Biochemist: The target is bacterial holo-[acyl-carrier-protein] synthase: MVQEYKRDDSIIGVGTDIIEIDRVKLAVERSGSRFLERVYTSAEIAYCEARRDRISCYAARFAAKEAVLKAIGSGLSGCRWVEVEVSRSREGPPGVLLHGAAAALAAKRGIGSLHITLSHSREFAVAFAVATGRGANA

The starting nanobody is: EVQLVESGGGLVQPGGSLRLSCAASDYIQSDYVMGWYRQAPGKGREFVAAISQDSPSTYADSVKGRFTISRDNSKNTVYLQMNSLRAEDTAVYYCAAMRYGTHIKVYWGQGTQVTVSS

Computed backbone of the complex, before any changes:
Amino acid sequence: MVQEYKRDDSIIGVGTDIIEIDRVKLAVERSGSRFLERVYTSAEIAYCEARRDRISCYAARFAAKEAVLKAIGSGLSGCRWVEVEVSRSREGPPGVLLHGAAAALAAKRGIGSLHITLSHSREFAVAFAVATGRGANA
Amino acid sequence: EVQLVESGGGLVQPGGSLRLSCAASDYIQSDYVMGWYRQAPGKGREFVAAISQDSPSTYADSVKGRFTISRDNSKNTVYLQMNSLRAEDTAVYYCAAMRYGTHIKVYWGQGTQVTVSS
């Protein structure tokens, strides 16, 4: 039945973040696992530690977490970085999994889709996030 | 998969209280957010409240202070305590289990009617 939902591609929010890779390198050097476990999920740590360019991997994911939090309309005080998980499939672009307060905020905001992209150069990592409707209330 | 069954709806006078329950047929994974939504006649489905495993509950502004969402993991059940009910709270209330990946995945209950009327 067509009536159950109106098509809703509207953008609810966008976010971007850029970070110097050296800032992440210094955080890892100074705080090690304490920094990593506060910011990243165990799945993200396992993924990045398996890569040659592990610091760039972490920096790109930090930028992605910040971009997502901006897109869903949260300040950092309301949601934790670990509640935004960058996921990888073997055959697709990176995805996002929300947990905890970030997921509850997405529910309140009517978010149904969350798309990210991330990239880095030698010195910087950047990410963009777009949150669109068609959530549970659509 | 997951099946959700709401109960506790009914007819109540303004100012009254009701408690809705949502029982899940299977264990709900920790990465799911449980929520309540409502749909009044002629309107779209709107967010009421959400609760996750380890975070404070979130509410629509229109119900904040009057409604309380809670969960009992041992019974795999989510509750919505509704106090100080008003006529505008009249709606079918739906329980939802939601997983926020790139695209939301939602499991819905059948709904339970709440009618606030003199």

Structural biologist: All structures and outcomes here come from computation, with no measured affinities behind them.

Biochemist: What happens in the first step, with Y100W and T102F in the binder's CDR3?

Structural biologist: The pair underperforms in silico. Tryptophan keeps most of tyrosine's nonpolar contacts but loses hydrogen bonds to the backbone of target L98 and A107. At binder position 102, the backbone bond to target V96 goes, while the one to L114 stays. Either mutation could be loosening the loop.

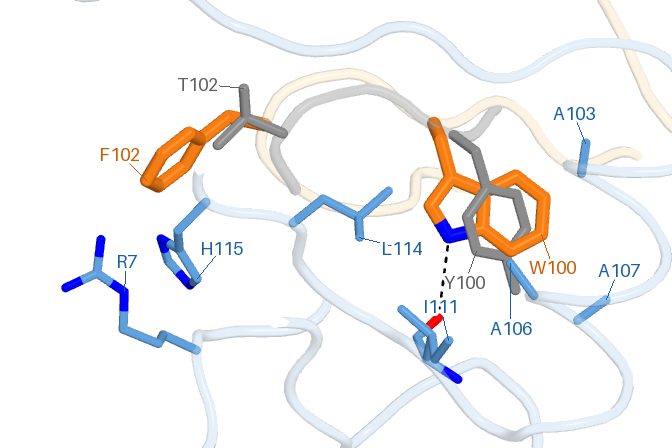
Y100W and T102F near target A103, A107 and L114, with old side chains gray, new ones orange and target residues blue. In every panel, a dashed line is a polar contact in that particular model; a bond that most other predictions lack is treated as absent in the text.

Biochemist: What about T58A, in CDR2?

Structural biologist: It ranks better and becomes the working design. Threonine rests against target K108, while alanine meets both K108 and A104, a helical turn apart. Binder P56 also replaces S55 against target A101. A smaller side chain probably lets CDR2 settle more comfortably along this helix.

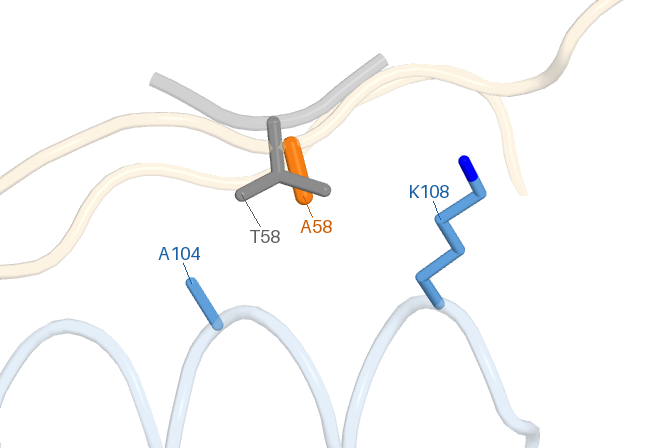
T58A beside target A104 and K108.

Biochemist: And T102F with V106L?

Structural biologist: They are predicted to be very damaging. Binder position 106 touches target A136 either way, but F102 only grazes the target, losing the backbone hydrogen bonds to V96 and L114. That makes T102F the likelier culprit, although it is not isolated.

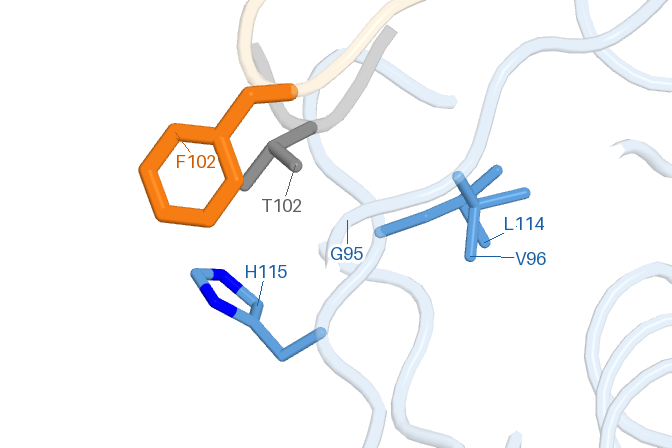
T102F with target G95, V96, L114 and H115.

Biochemist: How do S52T and A58M fare in CDR2?

Structural biologist: They rank worse than the working design. Threonine still meets target G100, while methionine keeps target A104 but trades K108 for L105. Binder S55 returns to target A101 in place of P56, so the added bulk may undo the seating that came with A58.

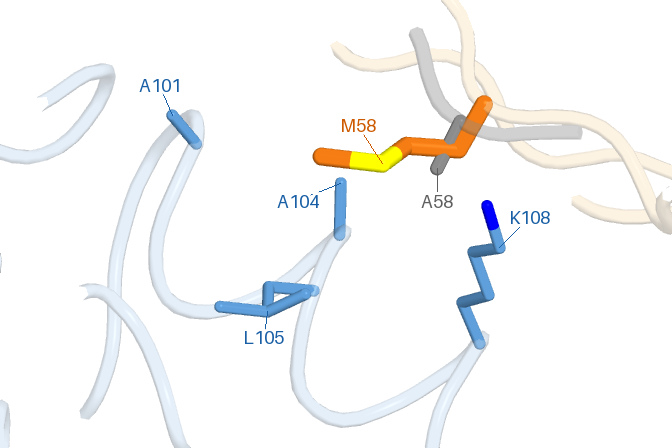
A58M with target A101, A104, L105 and K108.

Biochemist: What does H103N do alone?

Structural biologist: It is predicted to destabilize the complex severely. Histidine only brushes target G112, S113 and H115, and asparagine finds no lasting partner. Binder M98 and R99 also lose contact with target A136 and L97, respectively. CDR3 may rearrange, but the direct contacts don't explain so large an effect.

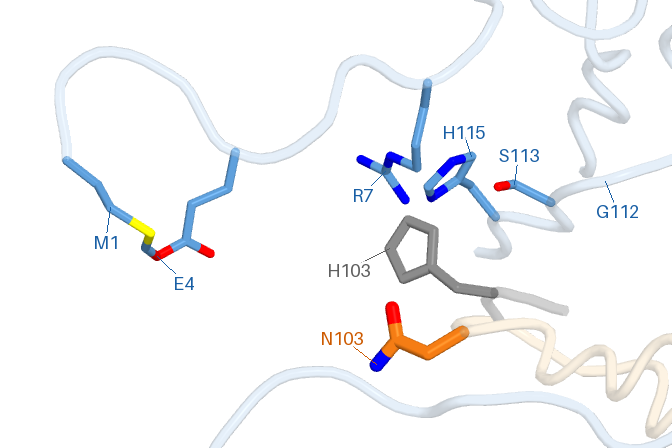
H103N near target G112, S113 and H115.

Biochemist: Suppose V33W in CDR1 is combined with I104S in CDR3?

Structural biologist: That ranks far worse, and the binder cannot be placed reliably. In the working design, V33 sits against target A103, while I104 bonds to the backbone of target G112 and touches G135 and A136. Tryptophan might crowd the helix, or serine might give up useful nonpolar contact.

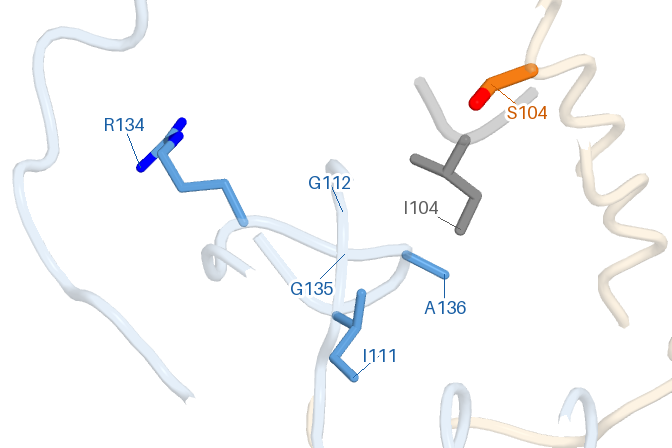
I104S laid onto the earlier design's pose, near target G112, G135 and A136.

Biochemist: What comes of P56A with Y100I?

Structural biologist: This pair outperforms the working design in silico, so both mutations are carried forward with T58A. Alanine keeps proline's contact with target A101. Isoleucine no longer leans on target L98, but retains the backbone bond to it and the contacts with A106 and A107. Binder D31 and M98 gain contacts with target L97 and A107, respectively, although binder D54 approaches the similarly charged target E83. The aromatic ring seems dispensable, but neither mutation can take sole credit.

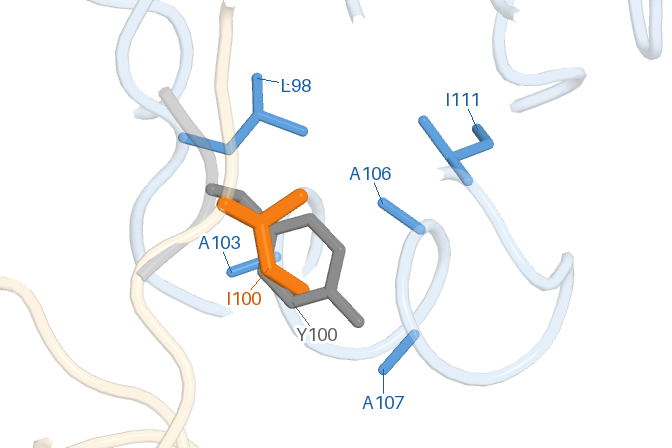
Y100I among target L98, A103, A106, A107 and I111.

Biochemist: And V33W paired with Y59Q?

Structural biologist: It underperforms badly in silico, with no trustworthy arrangement of the complex. Binder Y59 had bonded to target K108 through its backbone, which glutamine could in principle also do. Both variants containing V33W fail alike, suggesting too little room for tryptophan against target A103, though its partners may contribute.

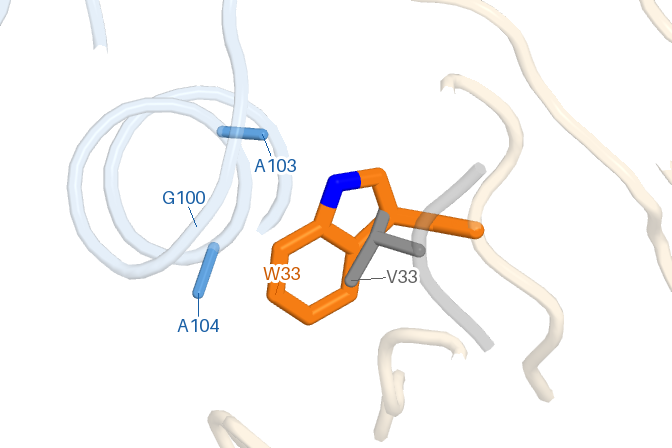
V33W with target G100, A103 and A104.

Biochemist: How does S52Q do?

Structural biologist: It ranks far worse. Glutamine still touches target G100, as serine does, but binder M98 loses target A107. Glycine allows a very close approach, so a long side chain opposite it may hold the binder away from the adjoining helix.

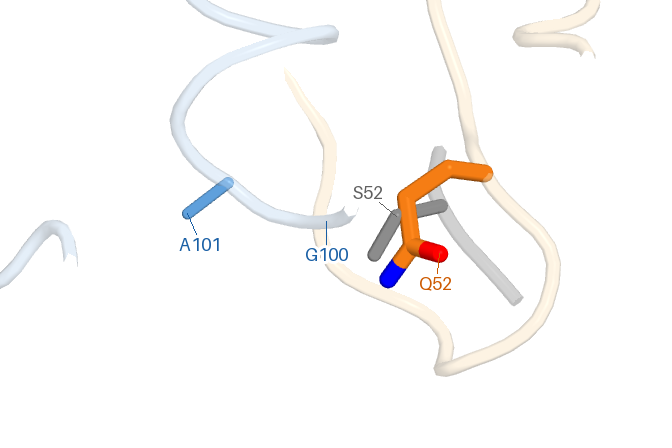
S52Q beside target G100 and A101.

Biochemist: What about T102L together with H103N?

Structural biologist: The prediction is strong destabilization. In the working design, T102 bonds to the backbone of target V96 and L114 through both its own backbone and its hydroxyl. Leucine has no hydroxyl and keeps only the backbone bond to V96, while binder G101 also loses its bond to target L114. N103 again lacks a steady partner, and since it is damaging alone, leucine's share is uncertain.

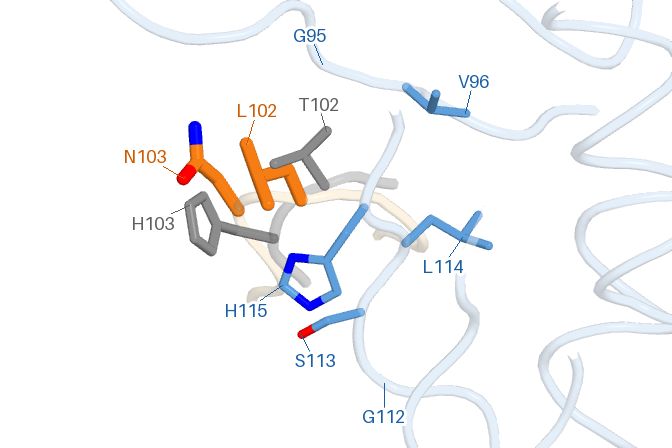
T102L and H103N near target V96, G112, S113 and L114.

Biochemist: What is the effect of D31T, in CDR1?

Structural biologist: It is predicted to be tolerated, without a gain, so the working design keeps D31. Both side chains lie against target L97, which suggests that this contact does not depend on a negative charge.

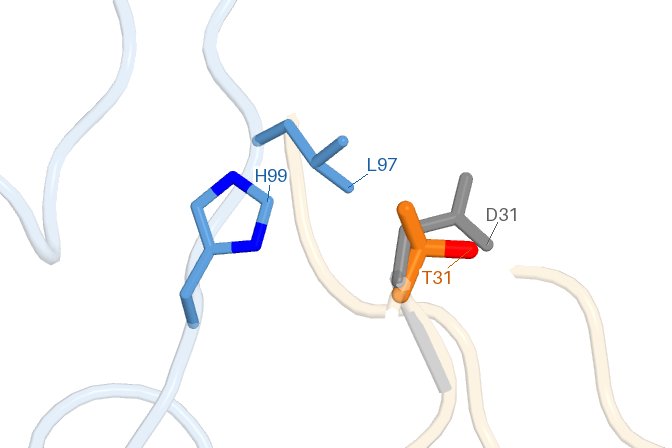
D31T beside target L97 and H99.

Biochemist: And S52A with G101A?

Structural biologist: The ranking hardly moves, and neither is kept. A52 still meets target G100, consistent with small size mattering more than a hydroxyl there. Binder position 101 exchanges its backbone bond to target L114 for contact with L97, and binder I100 moves from target A106 and A107 to L98 and A103. The gains and losses may cancel.

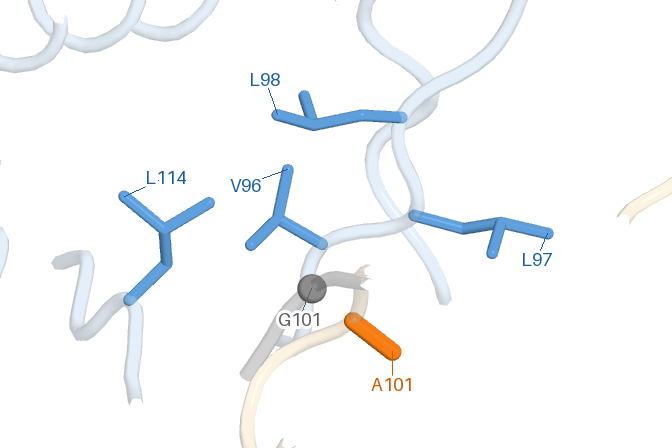
G101A with target V96, L97, L98 and L114.

Biochemist: Where does the step with R99H and I104G land?

Structural biologist: About level with the working design, which stays. Histidine touches target L97 as arginine does. Glycine gives up isoleucine's backbone bond to target G112 and its fit against G135 and A136. The binder shifts, however, with its Y37 bonding to target R134 and its I100 reaching target I111, which may compensate.

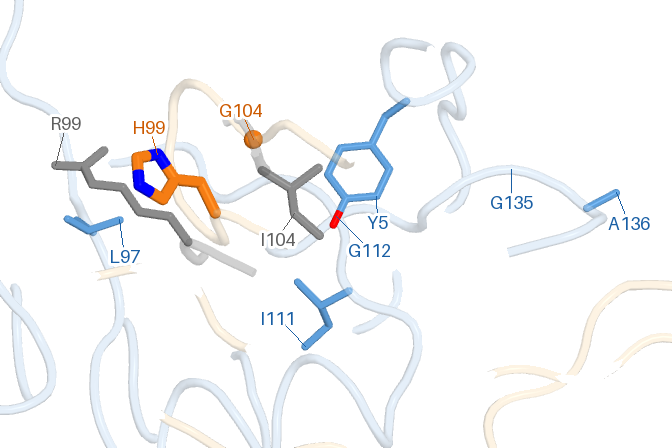
I104G and R99H near target L97, G112, G135 and A136.

Biochemist: How about M98L, in CDR3?

Structural biologist: It comes out neutral in silico and is not adopted. Methionine lies against target A107, whereas leucine merely skims target A136. The A107 contact thus seems expendable, so its loss probably doesn't explain the S52Q result.

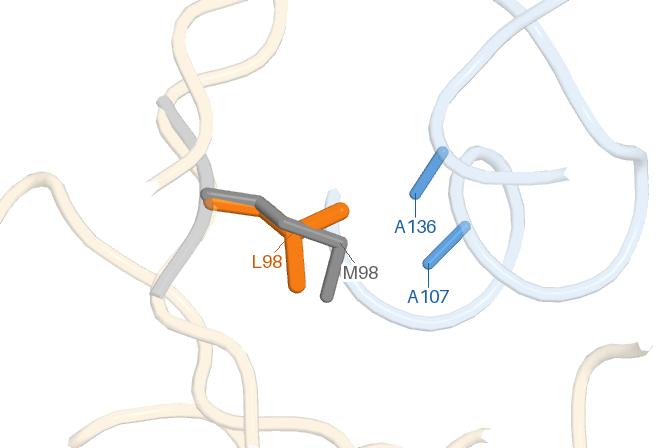
M98L with target A107 and A136.

Biochemist: What do I100F and H103L do?

Structural biologist: They are predicted to be tolerated but no better, leaving the working design unchanged. Phenylalanine keeps isoleucine's interactions and adds nonpolar contact with target L98 and A103, while binder D31 loses target L97. Leucine, like histidine, only brushes target G112 and S113. Histidine itself therefore seems unnecessary here, and the trouble with asparagine may be its smaller, polar side chain.

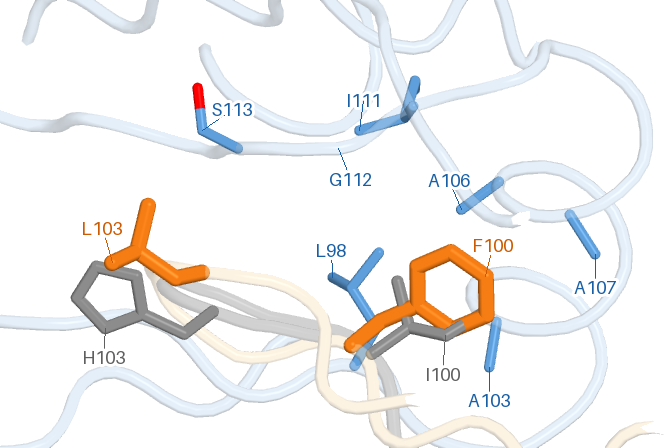
I100F and H103L near target L98, A103, A107, G112 and S113.

Biochemist: And S30G with T102I?

Structural biologist: That combination ranks far worse. Binder position 30 has no stable contact with the target before or after. Isoleucine is branched like threonine but lacks the hydroxyl, and it keeps only the backbone bond to target V96, losing the bonds to L114. This points to threonine's hydrogen bonding, though glycine could also make CDR1 more flexible.

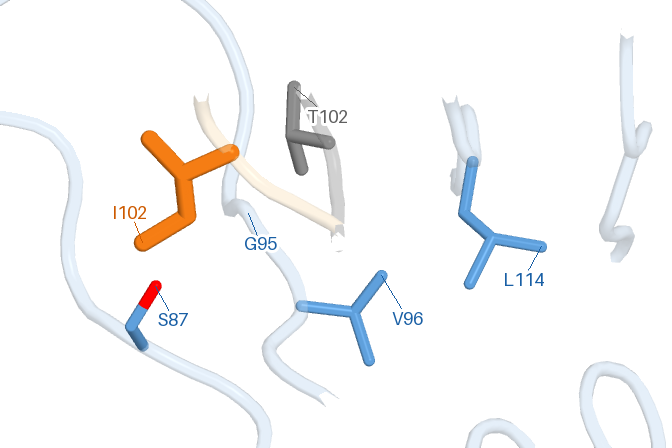
T102I with target S87, G95, V96 and L114.

Biochemist: Which design is best overall?

Structural biologist: The one carrying T58A, P56A and Y100I. It ranks far better than the start, and its interface is predicted with confidence: EVQLVESGGGLVQPGGSLRLSCAASDYIQSDYVMGWYRQAPGKGREFVAAISQDSASAYADSVKGRFTISRDNSKNTVYLQMNSLRAEDTAVYYCAAMRIGTHIKVYWGQGTQVTVSS

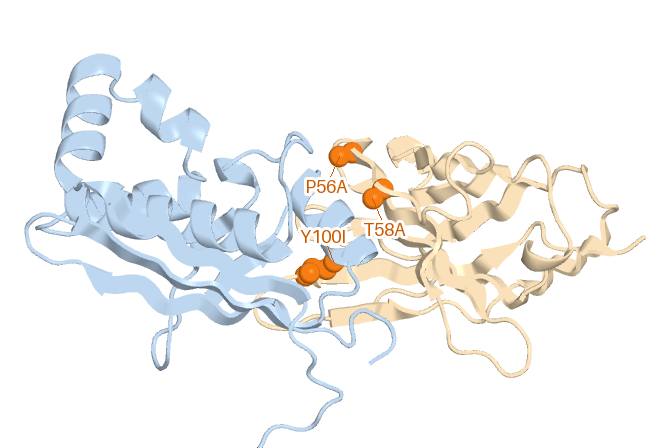
The final complex, with the target pale blue, the binder pale orange and side chains that differ from the start as orange spheres.

Biochemist: So what does this target want from a binder?

Structural biologist: The predictions favor a CDR3 that hydrogen-bonds to exposed target backbone: binder I100 to L98, G101 to L114, T102 to V96 and L114, and I104 to G112. Threonine at 102 looks especially valuable, since every variant with a hydrophobic replacement ranks worse, although each carries a second mutation. Position 100 suits a hydrophobic side chain such as isoleucine or phenylalanine, while 31, 98, 99, 101 and 104 each tolerate a substitution.

Against target G100 and the alanine-rich helix, the predictions favor small binder residues: valine at 33, serine or alanine at 52, and alanine at 58, with alanine also suiting 56. The framework completes the modelled interface, with F47 against target A107 and K108, D61 forming a salt bridge to target K108, and Y37 and W108 against target A136, though no step varies these. The predictions disfavor added bulk at binder positions 33, 52 and 58, hydrophobic replacements at 102, and asparagine at 103.